# Shaping a nanobody against a halobacterial DUF4352 protein

The starting design is a nanobody whose CDR3 lies against the strands of the target, a DUF4352 domain-containing protein from Halobacteria, while CDR1 and CDR2 reach an adjoining loop.

Target sequence: MKRRTVLGMAATVCGTVAAGCLGSTVAGDVVRNETPLELSHDYEIQGTPSGTRVVVDVTAKNGGESPITPDGRVPQLSCAFLNESEETLHQSGVQPVEPIDVSETASFEFSLGTRVDEVTRYELGVDWIDA

Starting nanobody: QVQLQESGGGLVQAGGSLRLSCAASGRTSRIQDMGWFRQAPGKEREFVATIRVVGGKTYYTDSVKGRFTISRDNAKNTVYLQMNSLKPDDTAVYYCAASPNLLTDDFSPEEYFYWGQGTQVTVSS

The predicted pose of the binder on its target:
Amino acid sequence: MKRRTVLGMAATVCGTVAAGCLGSTVAGDVVRNETPLELSHDYEIQGTPSGTRVVVDVTAKNGGESPITPDGRVPQLSCAFLNESEETLHQSGVQPVEPIDVSETASFEFSLGTRVDEVTRYELGVDWIDA
Amino acid sequence: QVQLQESGGGLVQAGGSLRLSCAASGRTSRIQDMGWFRQAPGKEREFVATIRVVGGKTYYTDSVKGRFTISRDNAKNTVYLQMNSLKPDDTAVYYCAASPNLLTDDFSPEEYFYWGQGTQVTVSS
């Protein structure tokens, strides 16, 4: 199973497995972000005791001019997993649990442990919310 | 990754109290919710209680409401389960679990990605 950086669509085209083409493709996009966070993301399929999970790892860098704290108005990152018909299979959220100082990063993960074989894409969003 | 270590299990008489602890280590900034499950012999693992890391909102299964209290030490990444008025039916292996995602009303085991090894609680009559 391979983790890779997604540039709007995750596609693996491989003439041999030795070149790192090892699995199905899941496209990923940031579809909404009005915060100063700068996202990078990739996915992998992981084995678990109960089966498999698709896991999206997100790194968020504070590209703004002030620290983001986990109190008051905070960013909430969301991830929707979708099937081939663009139906949402699952959606979940995460919030910073520690401050993210200017130019610092925080990491988050989103996972789905059911209907994994139906997942063809994920969509990330970031919203301001009251903590 | 995230590692969870339970402690505080043991043998206690009915009506007694016990406090479980769960210390989280590793990439703990990814944890959004922490909770407890339990599994009695021959039964499926069942949800007991969970607490949200930010803000401390708690949820309990009905059978433990009023008897069990979940709490968190924000500075130590440690969650506690205070168990009062224990009954023989509370006998189980208790597991600490953590979710990398915010949970609202679905506290099934597949929503918790990280698991401890479990600690035995035995309540004798």

Residues are numbered sequentially along each chain. All structures and shifts in binding described here come from computation, not from measurement.

In CDR3, N101 and L102 sit along the target's S92–Q95 stretch, while P100, F113 and Y114 gather around target E109. In CDR1, R30 forms salt bridges with target D57 and E109, and Q32 meets target V94 and Q95. CDR2 rests V53 and V54 on target V97.

Each design is compared with the parent sequence, the best found up to that point. Changes always refer to the nanobody.

## CDR3 and the end of CDR1

The first design is S99->D/P109->E/F113->L. Neither S99 nor P109 steadily touches the target, while F113 lies against target R53 and E109. Predicted binding is far weaker, and the model cannot place the nanobody reliably. Added negative charge near an acidic patch or an altered CDR3 shape could be responsible.

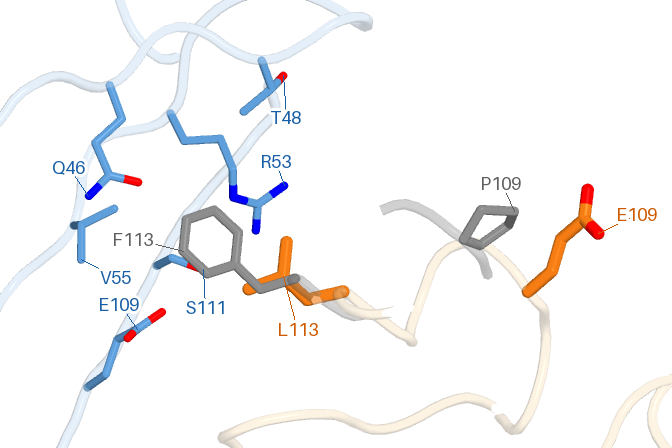
F113->L and P109->E near target R53, V55, E109 and S111, with old side chains in gray, new ones in orange and target residues in blue. Only one of the repeated predictions is pictured each time, with dashes for its possible hydrogen bonds; the description keeps to bonds found in a majority of the models.

D33->K reverses the charge of a CDR1 residue that has no lasting contact with the target. This is predicted to impair binding severely, leaving no dependable pose. The contacts do not explain it, though the position may support the loops from within.

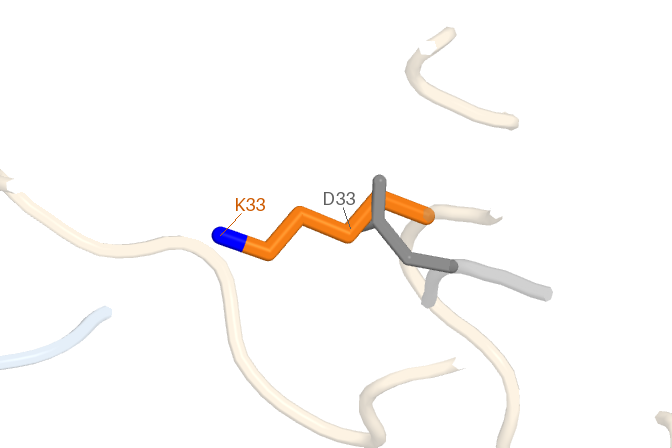
D33->K, with no target residue close enough to draw.

P100->L/N101->K/L102->N rewrites the middle of CDR3. P100 rests on target E109, N101 hydrogen-bonds to target S92 and the E109 backbone, and L102 pairs backbones with target G93. The combination is expected to hurt greatly, and no convincing complex emerges. It probably disrupts the fit against the strands, but no one change can be blamed.

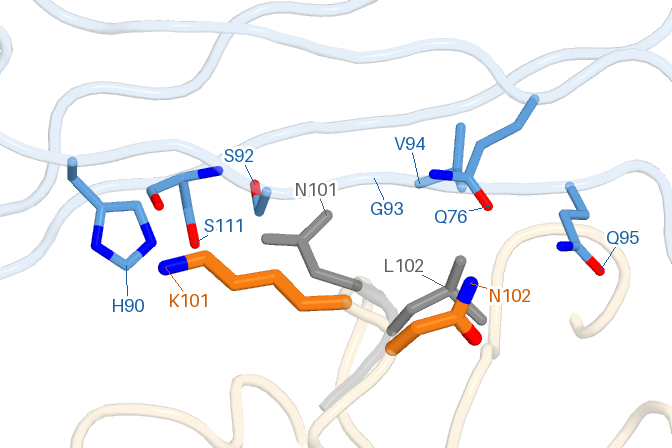
L102->N and N101->K, laid onto the parent's pose, beside target Q76 and S92–Q95.

N101->Q lengthens an amide side chain that lies on target S92 and F110 and bonds to S92 and the E109 backbone. Predicted binding is stronger, and this becomes the parent sequence. Q101 keeps the contacts with S92 and F110 but moves its backbone hydrogen bond to target S111. The extra methylene seems to bring the amide to a better-placed partner.

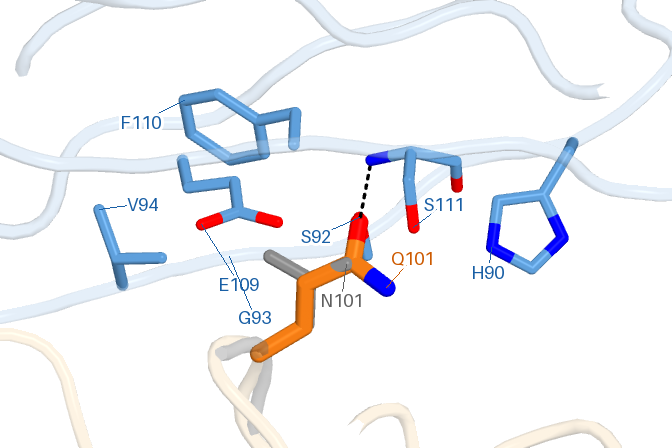
N101->Q among target S92, E109, F110 and S111.

## Along the target's G93–V97 stretch

Next comes I31->S/Q32->V/E111->T. I31 grazes target V97 and E111 grazes target H90, while Q32 leans on target V94 and bonds to the Q95 backbone. These changes are predicted to impair binding greatly, and the pose becomes uncertain. Valine cannot make a side-chain hydrogen bond, which is one possible cause among several.

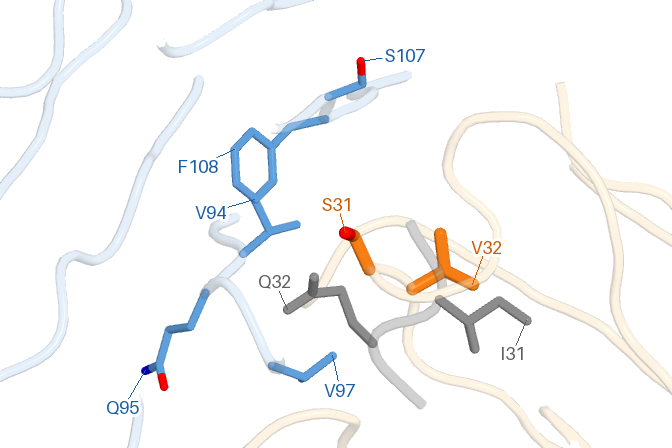
Q32->V and I31->S near target V94, Q95 and V97.

L102->W enlarges the residue that covers target Q76, G93, V94 and Q95. Predicted binding is weaker, so leucine stays. W102 holds on to Q76 and G93 but leaves V94 and Q95. New contacts appear elsewhere, yet R30 loses target D57 and S107, and Y114 loses target E109. The bulky ring may shift the nanobody at a net cost in this sequence.

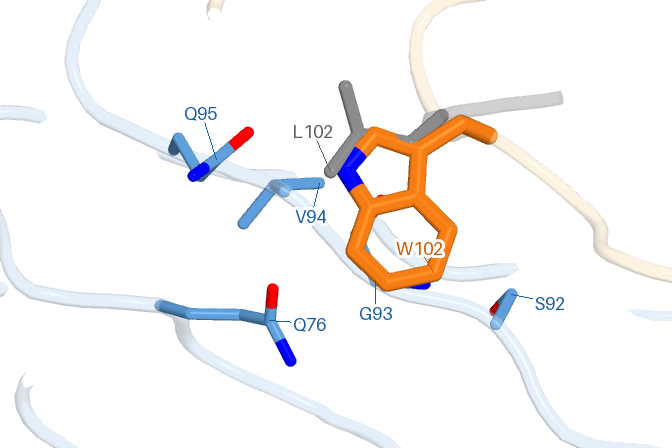
L102->W beside target Q76 and G93–Q95.

S29->Y/V54->T/P100->Y touches every CDR. S29 only brushes target V97 and E98, V54 sits on V97, and P100 sits on target E109. The set is expected to hurt badly, with no trustworthy placement. The large rings might crowd the interface, or threonine might suit the nonpolar V97 poorly.

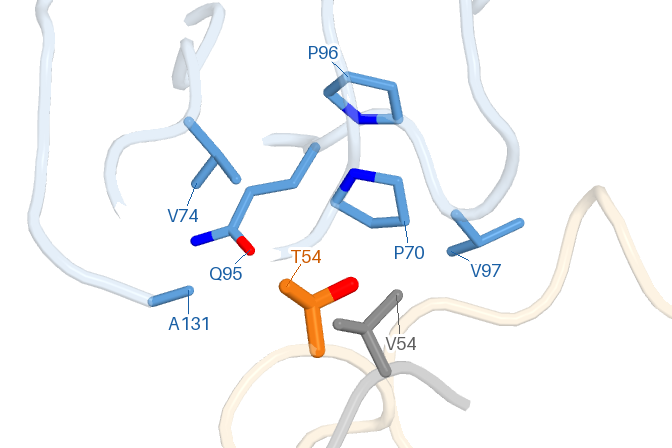
V54->T near target V74, Q95, P96 and V97.

L102->R puts a long, charged side chain in place of the leucine over target Q76 and G93–Q95. Predicted binding is essentially unchanged, and the parent is kept. R102 preserves the backbone pairing and the packing along G93–Q95, trading contact with Q76 for a hydrogen bond to Q95. The exchange appears roughly even.

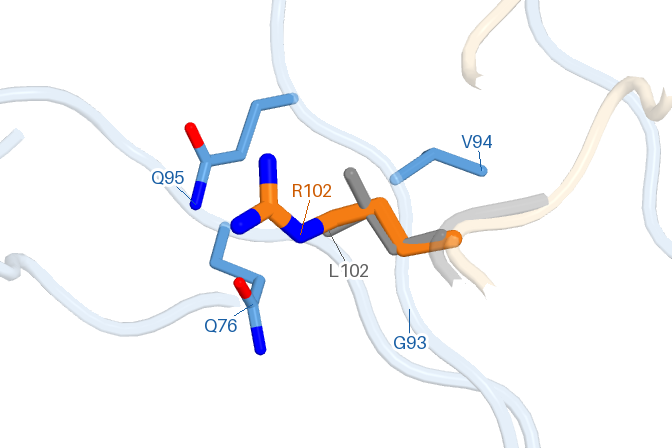
L102->R beside target Q76, G93, V94 and Q95.

In R27->Q/L102->V/F113->Y, R27 starts out just reaching target S107, L102 covers the same patch as before, and F113 lies on target R53, V55 and E109. The design is predicted to impair binding and is set aside. V102 retains leucine's partners, but Q27 and Y113 make no steady contact. R30 also lets go of target D57 and S107, and P100 of target E109. Those losses may outweigh the new packing by Q32 and V54.

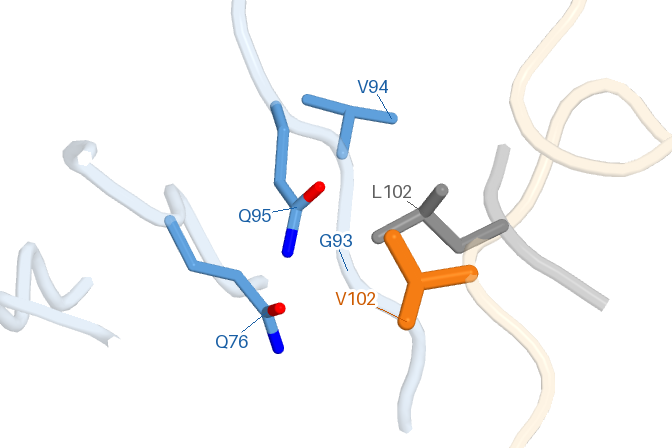
L102->V beside target Q76 and G93–Q95.

## Around target E109 and the rim

F113->Q replaces the aromatic ring on target R53, V55 and E109 with a polar amide. This is predicted to improve binding, and it joins Q101 in the parent sequence. Q113 only skims target R53 and S111, so new contacts do not account for the gain. A flexible polar group may suit this charged surface better, or let CDR3 settle differently.

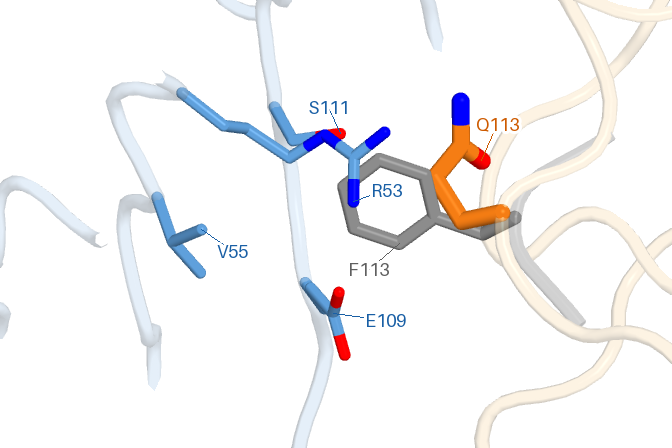
F113->Q near target R53, V55, E109 and S111.

D33->S removes the charge from the CDR1 aspartate that makes no steady target contact. It is expected to hurt and is not adopted. S33 does not engage the target either. As with lysine, the effect is presumably indirect, perhaps through loop shape.

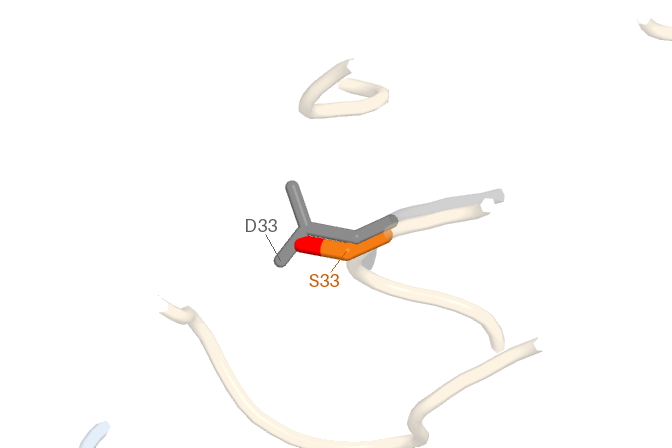
D33->S, with no target residue near enough to show.

P100->R exchanges the proline resting on target E109 for a positive side chain. Predicted binding is weaker, and proline remains. R100 does form a salt bridge with E109, but R30 loses its packing there and its bonds to target D57 and S107. The arginines may compete for one acidic patch, and the loop may miss proline's rigidity.

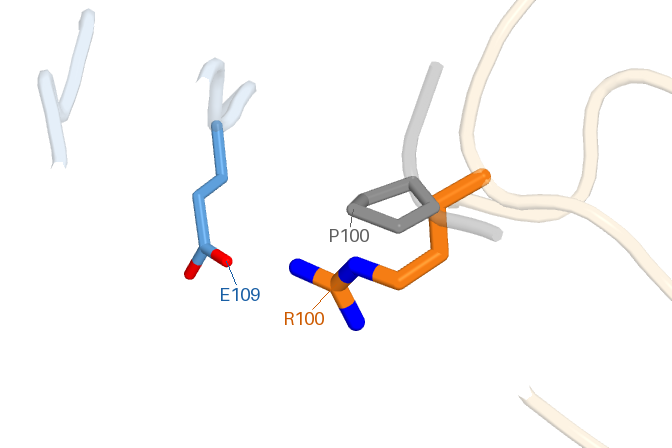
P100->R beside target E109.

S29->G removes a side chain that lightly touches target V97 and E98. It is expected to make little difference, so the parent stands. G29 brushes the same residues, which suggests that the serine hydroxyl contributes little.

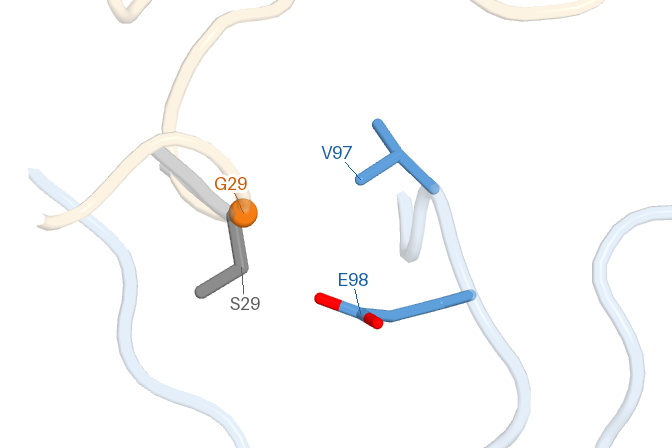
S29->G near target V97 and E98.

## From target V97 to the S92 strand

I31->V/V53->Y/L102->P alters I31, at the fringe of target V97, along with V53, which presses on V97, and L102, which pairs with target G93. Predicted binding is much weaker, and no reliable pose is found. Proline lacks the backbone NH that strand pairing often uses, and tyrosine may be too large beside V97. Either could explain the loss.

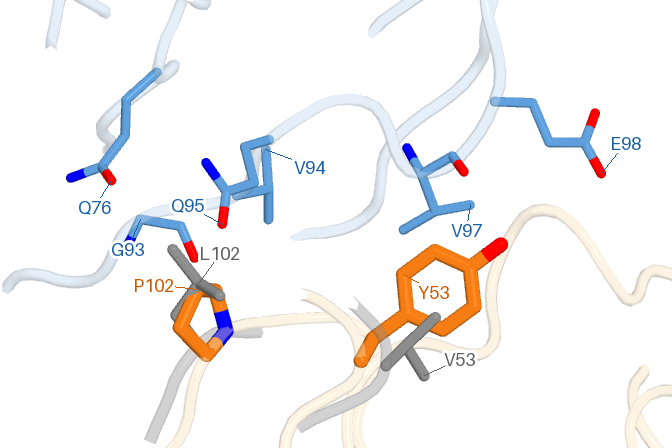
L102->P and V53->Y, laid onto the parent's pose, near target G93–Q95 and V97.

D33->S/L102->W/L103->T changes the leucine on target Q76 and G93–Q95, together with D33 and L103, neither of which steadily touches the target. The combination is predicted to improve binding and becomes the parent sequence.

W102 lies on Q76 and G93, keeps the backbone pairing and adds a side-chain hydrogen bond to the G93 backbone. T103 now rests on target S92. The nanobody's V54 reaches target Q95, its E110 backbone bonds to target R53, and its E111 bonds to target H90, although R30 gives up target D57 and S107.

D33->S and L102->W are each predicted to hurt alone, so context matters. The smaller T103 may let the loop seat the tryptophan better. However, L103->T is never tested alone, and the earlier tryptophan design lacks Q113, so the credit belongs to the combination.

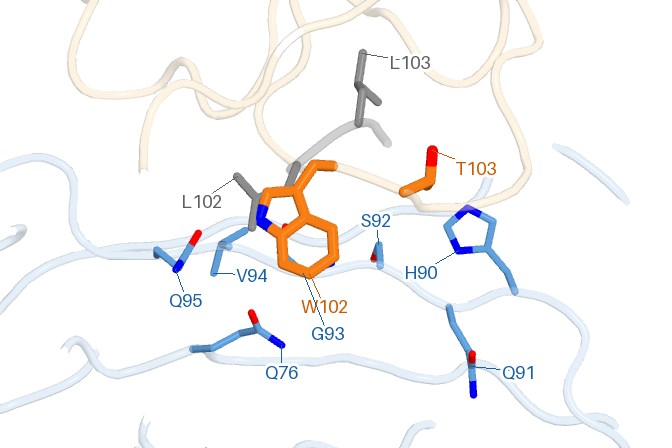
L102->W and L103->T along target Q76 and H90–Q95.

## The resulting complex

The best design carries D33->S/N101->Q/L102->W/L103->T/F113->Q. Its predicted binding is far stronger than that of the start, and its interface is modelled with confidence.

Final nanobody: QVQLQESGGGLVQAGGSLRLSCAASGRTSRIQSMGWFRQAPGKEREFVATIRVVGGKTYYTDSVKGRFTISRDNAKNTVYLQMNSLKPDDTAVYYCAASPQWTTDDFSPEEYQYWGQGTQVTVSS

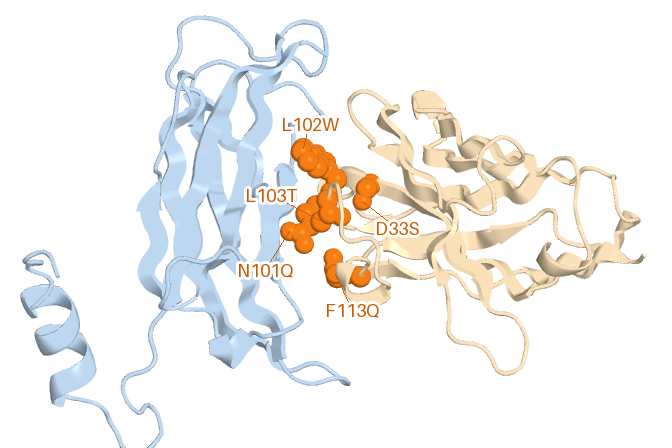
The whole final complex, with the target in pale blue, the nanobody in pale orange and the side chains that differ from the start as orange spheres.

## What this target wants

The predictions favor a CDR3 that follows the target's S92–G93 strand. Nanobody position 101 does better with glutamine, which spans target S92 and S111, than with asparagine. Position 102 pairs its backbone with target G93 in every well-defined pose. Leucine and arginine serve about equally there, while tryptophan is favored only alongside S33, T103 and Q113. At position 113, polar glutamine is preferred to phenylalanine.

Around this core, the best model keeps the nanobody's V53 and V54 on target V97, Q32 on the target's Q95 backbone, and P100 and the positive R30 at target E109. The nanobody's acidic E110 forms a salt bridge with target R53, and its E111 bonds to target H90. Most of these are never varied alone, so their individual worth is uncertain.

The predictions argue against lysine at nanobody position 33, serine there as a lone change, and arginine at position 100 despite its salt bridge. Proline at 102 and large rings at 53 or 100 also deserve caution, though they appear only in combined changes.